The binder covers a mostly helical surface of a Bacteroidota VapC family toxin, part of a type II toxin-antitoxin system. This surface mixes aromatic and aliphatic side chains with polar and charged ones.

Target sequence: MYYIDTDVLIHFLVNQNSSLHSQAKILLHQFVEEGNLSLSWLSIQEAAFVLAKLNQPNDVIITSLDFLTATIPINYGPAEFARAVTLAKLVGFKNFNDCLHTAIAEQYCTDLYTCNIKDFGIIKDHTFLNIHFVR

Starting binder, a 120-residue nanobody: QVQLVESGGGMVQPGGSLRLSCAASGFIFIDYYLSWVRRAPGKGPEWVSDILLRLGFRWYADSVKGRFTISRDNAKNTLYLQMNSLKPEDTALYYCARSPPSSDDEPDHWGQGTQVTVSS

Modelled complex:
């Protein structure tokens, strides 16, 4: 299973950068076709907030969320939160949500895809996940 | 052979509406992204909207969000662009394009285009 971080997901949902948008579309299409796509409720929550901040029309936001929730997102609880705290002790609490994404992905995934080279460049040394940078 | 044939263009007053059609043949329609791209006089191509046919997911340029709607009829292998609240800035030659999902989302086939002119 391949975990998609929120920033890659936003580039799929909204064409902010044509190159990243195209790459995100290729990745999500491939992972859906293979049955290997993993999203989390954390990513969907963040996506809803970001879409509103990007002034997307309500009908676009609703359609996007309908699509995302249909993927049967990964749930998470105290164990993932505790793992995220352990990661944040090593890499800093400024990146806590990235640590939480990592902890959630470790449940069911082997790979995590992100545009955030700065934060995940540090996290990659503290997880078994293969971290892929979309750039 | 792959063919994309646009139709439905014409002249319309500001605030008016048009519906463009793109008849597709020679390929498995659902396997591709289909796009509308426009070229205004003296300008380069501007992406307008795409649809990933397998997932039914649609995207729009900021300049057209809320005014344009991309849709399809899979039984007729036809892509549509419903254009409402048209502005003079929408004046352009509108192309239908096909893109394979596996190759950087760049179009591999284009239609000949249909002209849309918005003027009073």
């Amino acid at each position: 299973m391949y975990y998609i971080d929120t920033d890659v997901l936003i580039h799929f949902l909204v064409n902010q950068n044509s190159s990243l948008h195209s790459q995100a579309k290729i990745l999500l299409h491939q992972f859906v076709e293979e049955g290997n796509l993993s999203l989390s409720w954390l990513s969907i929550q963040e996506a809803a907030f970001v879409l509103a901040k990007l002034n997307q029309p309500n009908d676009v936001i609703i359609t996007s969320l309908d699509f995302l929730t249909a993927t049967i997102p990964i749930n998470y609880g105290p164990a993932e939160f505790a793992r995220a705290v352990t990661l944040a002790k090593l890499v800093g609490f400024k990146n806590f949500n990235d640590c939480l994404h990592t902890a959630i992905a470790e449940q069911y995934c082997t790979d995590l895809y992100t545009c955030n080279i700065k934060d995940f460049g540090i996290i990659k040394d503290h997880t078994f996940l293969n971290i892929h940078f979309v750039r | 052979q792959v063919q994309l044939v646009e139709s439905g263009g014409g002249m319309v007053q500001p605030g008016g509406s048009l519906r463009l059609s793109c008849a597709a043949s020679g390929f498995i329609f659902i396997d591709y992204y289909l796009s509308w791209v426009r070229r205004a006089p003296g300008k380069g191509p501007e992406w307008v909207s795409d649809i990933l046919l397998r997932l039914g997911f649609r995207w729009y340029a900021d300049s057209v969000k809320g005014r344009f709607t991309i849709s399809r009829d899979n039984a007729k292998n036809t892509l549509y662009l419903q254009m409402n609240s048209l502005k003079p800035e929408d004046t352009a030659l509108y192309y239908c394009a096909r893109s394979p999902p596996s190759s950087d989302d760049e179009p591999d086939h284009w239609g000949q285009g249909t002209q849309v002119t918005v003027s009073s």

All structures and effects on binding described here are computed predictions, and none comes from a laboratory measurement. Mutations are always in the binder, and numbering runs sequentially along each chain rather than following an antibody scheme.

Problem 1. Ser102, in the binder's CDR3 loop, only grazes target Ile26. Would swapping the starting design for the p.Ser102Val variant improve predicted binding?

Solution. No, it is a setback. The variant cannot be placed confidently on the target, and serine's faint contact does not explain why. Ser102 stays.

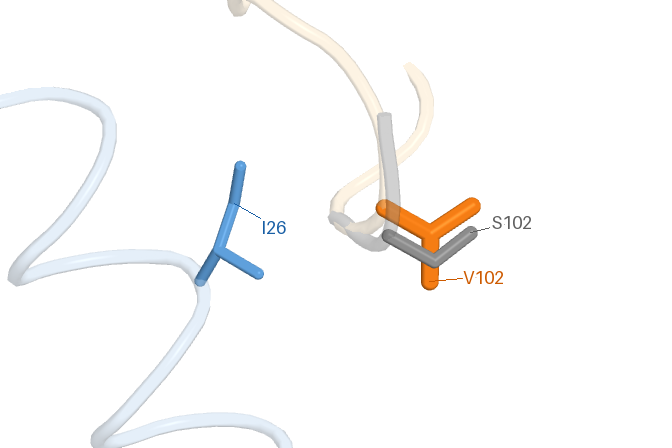
Close-up of p.Ser102Val near target Ile26, with the old side chain gray, the new one orange and the target blue. These views use one predicted model apiece and draw its polar contacts as dashes; the text goes by what most predictions agree on, which may be fewer bonds.

Problem 2. In CDR2, Leu55 rests on target Phe67, while Trp59 lies against target Phe12, His21 and Lys25 and hydrogen-bonds to the Phe12 backbone. In CDR3, Asp105 forms a salt bridge with that lysine. Does p.Leu55Glu/p.Trp59Tyr/p.Asp105Glu weaken the interaction?

Solution. Yes, it greatly weakens the predicted interaction, leaving no reliable pose. A charge beside Phe67 and the loss of tryptophan's broad ring are plausible causes, but this round cannot separate the three mutations.

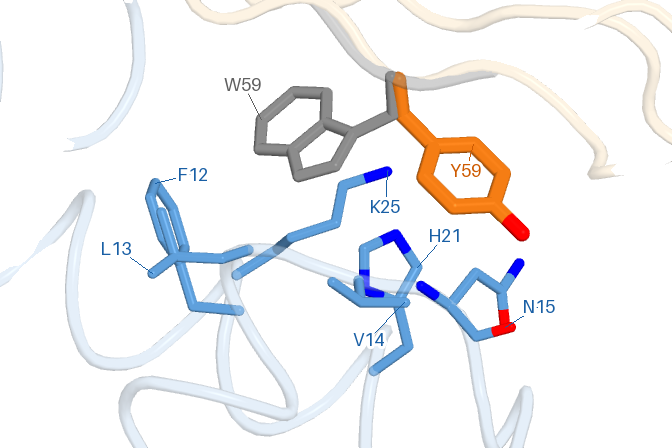
The p.Trp59Tyr mutation, laid onto the earlier pose, with target Phe12, Leu13, Val14, Asn15, His21 and Lys25.

Problem 3. Tyr33 in CDR1 leans on target Lys25, Arg54 in CDR2 pairs with target Glu33, and binder Trp59 spans target Phe12, His21 and Lys25. Does the p.Tyr33Glu/p.Arg54Ala/p.Trp59Leu variant hold on more tightly?

Solution. Seemingly not; its modelled grip loosens sharply. Its placement is uncertain, but giving up two aromatic side chains and a salt bridge together probably removes too much support.

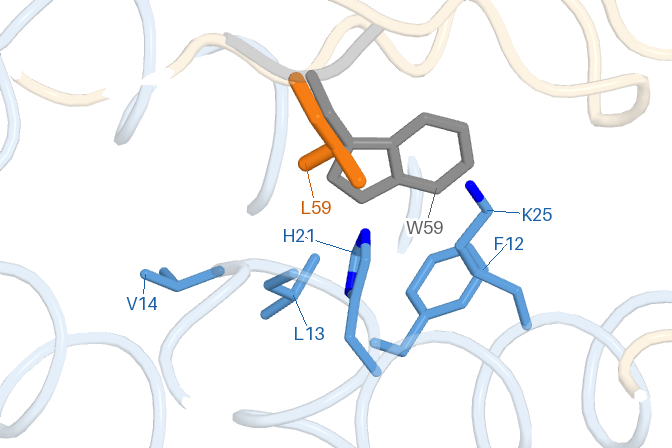
The p.Trp59Leu mutation, overlaid on the earlier pose, with target Phe12, Leu13, Val14, His21 and Lys25.

Problem 4. Phe57 in CDR2 nestles among target Phe12, Leu13, Ser64 and Phe67, while binder Ser102 skims target Ile26. Is binding preserved in the p.Phe57Asp/p.Ser102Tyr variant?

Solution. No, predicted binding is much reduced, and no dependable arrangement emerges. Burying aspartate in this largely nonpolar patch would probably cost it water without supplying a countercharge. The bulky tyrosine may also contribute.

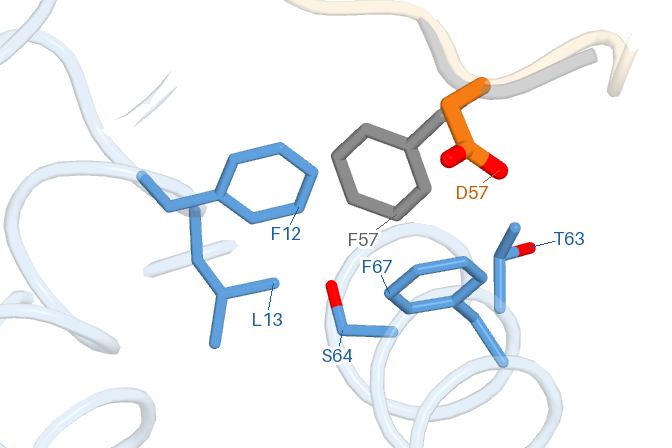
The p.Phe57Asp mutation, laid onto the earlier pose, with target Phe12, Leu13, Thr63, Ser64 and Phe67.

Problem 5. Binder Tyr33 and Trp59 both touch target Lys25, the tryptophan also meeting target Phe12 and His21, and binder Ser102 lies near target Ile26. Does p.Tyr33Glu/p.Trp59Phe/p.Ser102Ile weaken or strengthen the association?

Solution. It weakens the computed association severely, and the new contacts cannot be trusted. Phenylalanine is aromatic but lacks tryptophan's hydrogen-bonding ring NH. That may matter, as may either accompanying mutation.

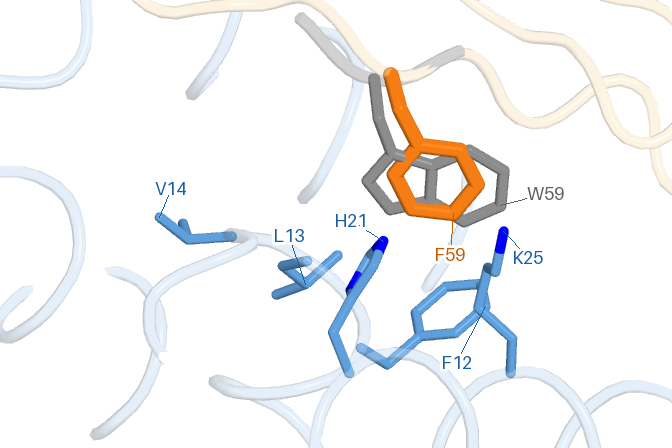
The p.Trp59Phe mutation with target Phe12, Leu13, Val14, His21 and Lys25.

Problem 6. Binder Leu55 sits against target Phe67. Is the p.Leu55Asp variant worse at binding than the best design so far?

Solution. Yes, it is predicted to be worse. Although its pose is unresolved, this lone mutation suggests that a short, charged side chain is a poor partner for the nonpolar ring.

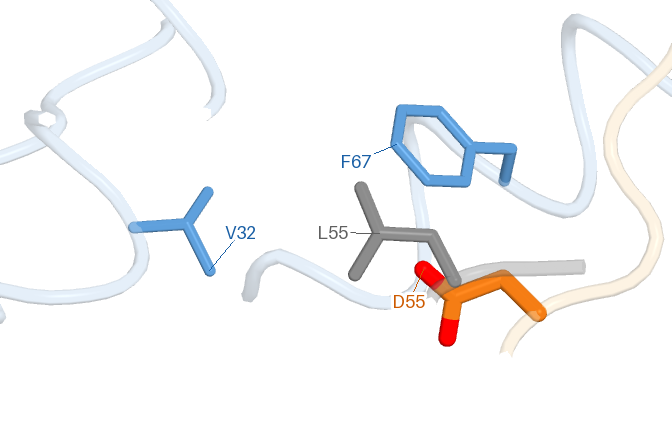
The p.Leu55Asp mutation with target Val32 and Phe67.

Problem 7. In CDR2, Leu52 contacts target His29 and Leu55 contacts target Phe67. Would switching to the p.Leu52Thr/p.Leu55Ile variant improve the binder?

Solution. No, the prediction is a setback, with no convincing placement. Both new side chains branch close to the backbone, which could alter the loop's fit, but neither can be blamed alone.

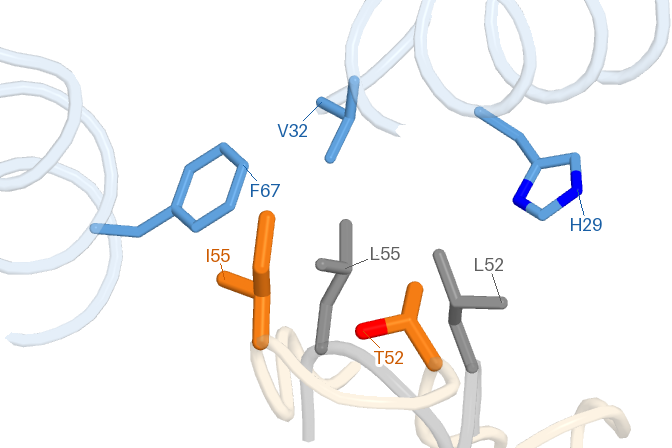
The p.Leu52Thr/p.Leu55Ile mutations with target His29, Val32 and Phe67.

Problem 8. Asp50 in CDR2 forms a salt bridge with target Lys25. Does p.Asp50Tyr weaken the interaction?

Solution. Yes, the modelled interaction is far weaker. No trustworthy pose shows why, but tyrosine removes the charge that complements the lysine and may crowd its neighbours. The starting design remains the best so far.

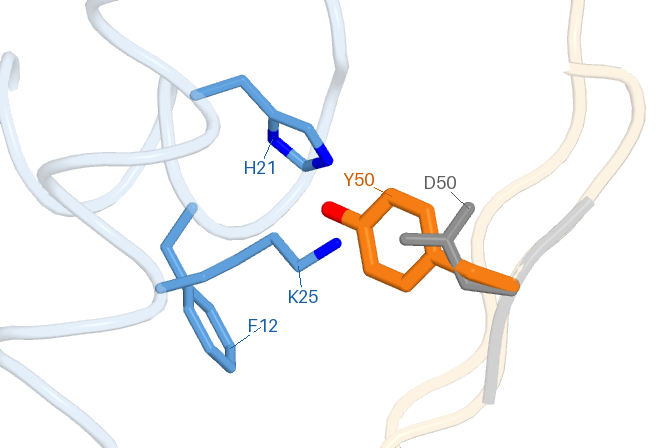
The p.Asp50Tyr mutation, overlaid on the earlier pose, with target Phe12, His21 and Lys25.

Problem 9. Binder Leu52 presses its hydrocarbon side chain against target His29. Does the p.Leu52Asp variant hold on more tightly?

Solution. Seemingly yes, and the predicted gain is large. Asp52 hydrogen-bonds to the histidine, while binder Arg54 gains packing against that same residue and binder Leu55 against target Phe12. A carboxylate can accept a hydrogen bond from the histidine ring, which leucine cannot, and this probably helps seat the loop. The mutation is carried forward.

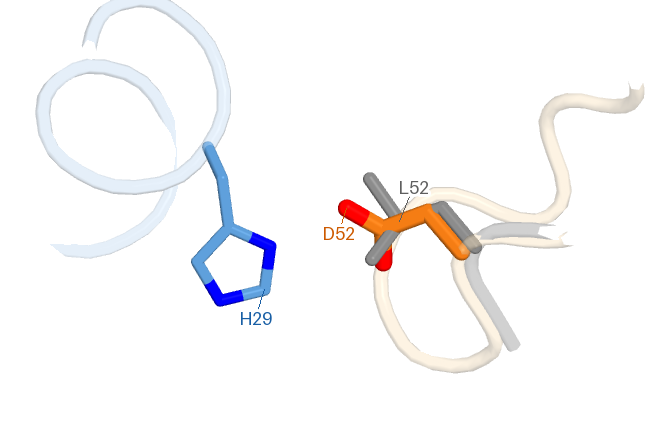
The p.Leu52Asp mutation with target His29.

Problem 10. Binder Leu55 now touches target Phe12, Val32 and Phe67. In CDR3, Pro101 rests on target His29 and Asp104 hydrogen-bonds to target Ser22. Is binding preserved in the p.Leu55Ile/p.Pro101Val/p.Asp104Pro variant?

Solution. Predicted binding is preserved and improved. Ile55 and Val101 keep their predecessors' partners, while Pro104 trades the hydrogen bond for packing against target Lys25 and Ile26. Proline's nonpolar ring may suit that stretch of helix, though the round isolates no single mutation. All three are kept.

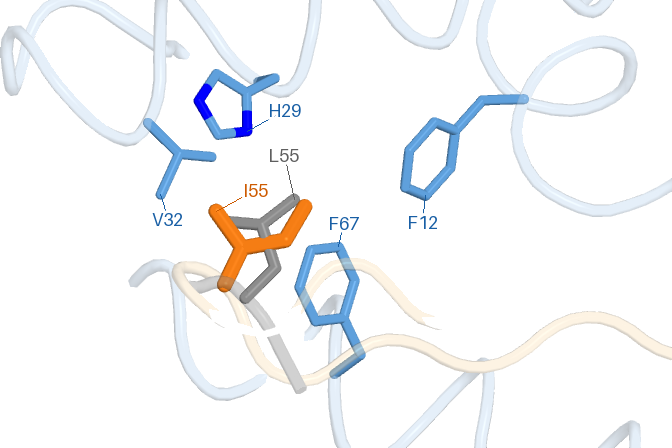
The p.Leu55Ile mutation with target Phe12, His29, Val32 and Phe67.

Problem 11. Binder Asp52 hydrogen-bonds to target His29. Does p.Asp52Arg weaken or strengthen the association?

Solution. It greatly weakens the predicted association. Arg52 touches the histidine without the hydrogen bond. Binder Trp47 gains contact with target Asn15, but binder Tyr33 loses its hydrogen bond to the target Lys25 backbone, and binder Arg54 and Ile55 lose their packing against target His29 and Val32, respectively. The long, positive side chain probably unsettles the surrounding fit, so Asp52 stays.

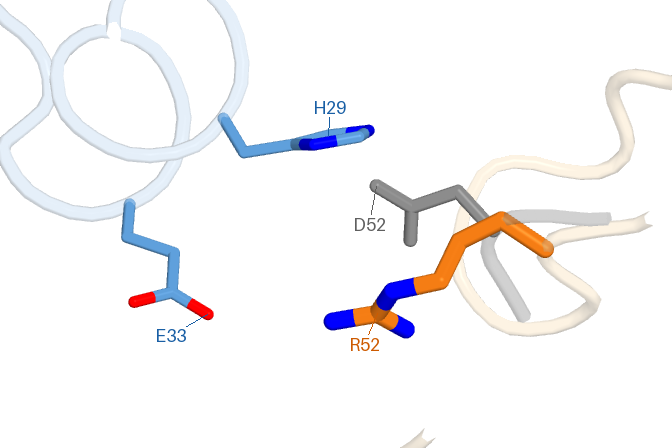
The p.Asp52Arg mutation with target His29 and Glu33.

Problem 12. Binder Asp52 bonds to target His29, and binder Ile55 lies against target Phe12, Val32 and Phe67. Is the p.Asp52Asn/p.Ile55Gln variant worse at binding than the best design so far?

Solution. Yes, it is computed to be far worse. Asn52 only brushes target His29, and Gln55 scarcely reaches target His29, Val32 and Glu33. Binder Tyr33 again loses its backbone hydrogen bond, and binder Arg54 its histidine contact. Asparagine resembles aspartate in shape, so charge may matter at position 52, but polar glutamine on a nonpolar patch could also explain the loss.

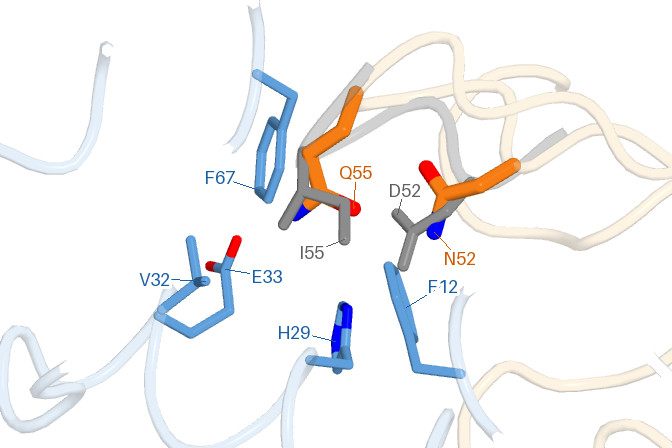
The p.Asp52Asn/p.Ile55Gln mutations with target Phe12, His29, Val32, Glu33 and Phe67.

Problem 13. Binder Ile55, Phe57 and Trp59 all touch target Phe12; the first two also meet target Phe67, and the last target His21 and Lys25. Would adopting p.Ile55Met/p.Phe57Trp/p.Trp59Met improve the binder?

Solution. No, it is a large predicted setback. Met55 adds target Leu28 and His29 to its contacts, and Trp57 adds target Thr63. Met59, however, keeps only target His21 and lacks the backbone hydrogen bond, while binder framework Lys65 loses contact with target Pro57. Extra contacts nearby apparently cannot replace Trp59, although the mutations' effects are entangled.

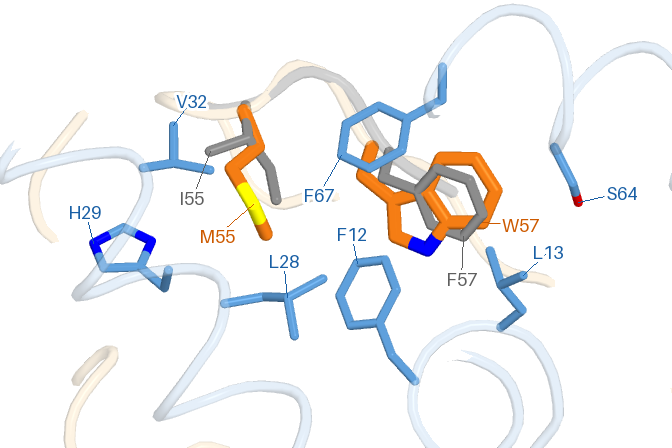
The p.Ile55Met/p.Phe57Trp mutations with target Phe12, Leu13, Leu28, His29, Val32, Ser64 and Phe67.

Problem 14. Ile28 in CDR1 makes no lasting contact with the target. Does p.Ile28Thr weaken the interaction?

Solution. No, the modelled interaction is essentially unaffected. Threonine finds no steady partner either, which probably explains the indifference. The best design so far retains Ile28.

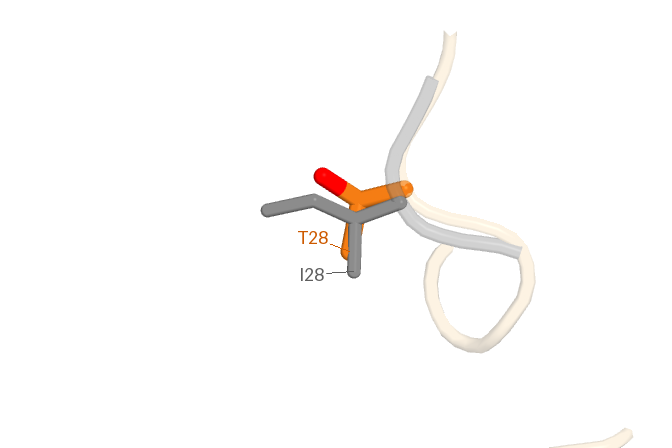
The p.Ile28Thr mutation, with no target residue close enough to draw.

Problem 15. In CDR2, Ile55 touches target Phe12, Val32 and Phe67, while Arg58 has no consistent target partner. Does the p.Ile55Leu/p.Arg58Pro variant hold on more tightly?

Solution. Seemingly yes; its predicted grip tightens. Leu55 keeps target Val32 and Phe67 but not Phe12, and binder Pro58 and Phe57 both gain contact with target Thr63. Proline may stiffen the backbone between the binder's Phe57 and Trp59, though its effect cannot be separated from leucine's. Both mutations are kept.

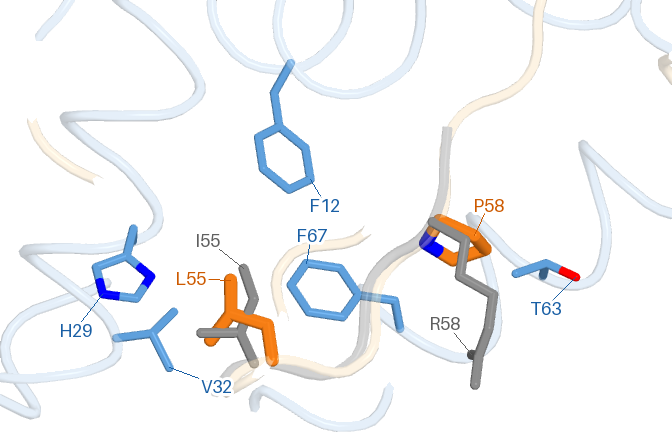
The p.Ile55Leu/p.Arg58Pro mutations with target Phe12, His29, Val32, Thr63 and Phe67.

The best design overall is this last variant, which is predicted to bind far better than the start. With position 55 back to leucine, it carries p.Leu52Asp/p.Arg58Pro/p.Pro101Val/p.Asp104Pro.

Final sequence: QVQLVESGGGMVQPGGSLRLSCAASGFIFIDYYLSWVRRAPGKGPEWVSDIDLRLGFPWYADSVKGRFTISRDNAKNTLYLQMNSLKPEDTALYYCARSPVSSPDEPDHWGQGTQVTVSS

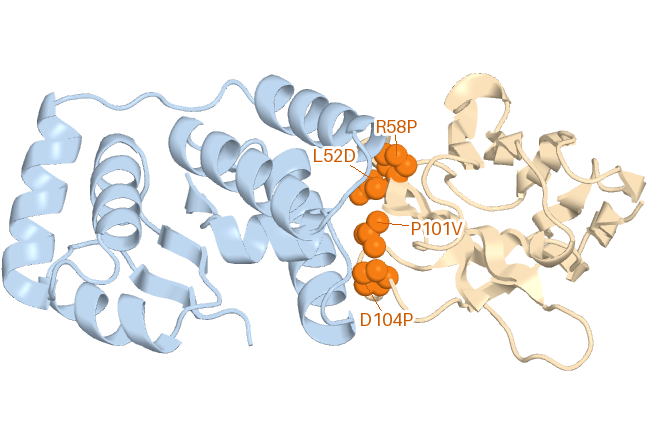
The whole final complex, with the target pale blue, the binder pale orange and side chains that differ from the start as orange spheres.

Against this target, the predictions favor an interface carried mainly by CDR2. Its polar side calls for short acidic residues: Asp50 for target Lys25 and Asp52 for target His29, each supported by single mutations. Its nonpolar side calls for leucine or isoleucine at 55 against target Val32 and Phe67, phenylalanine at 57 among target Phe12, Leu13 and Phe67, and tryptophan at 59 for both packing and a hydrogen bond to the target backbone. The evidence for those two aromatic residues comes only from combined mutations.

Around this core, binder Tyr33 meets target Lys25 and binder Arg54 pairs with target Glu33, while the binder's compact Pro58, Val101 and Pro104 belong to favored combinations. The predictions argue against acidic or polar side chains at binder positions 55 and 57, tyrosine at 50, arginine at 52, valine at 102, and giving up Trp59 for more contacts elsewhere.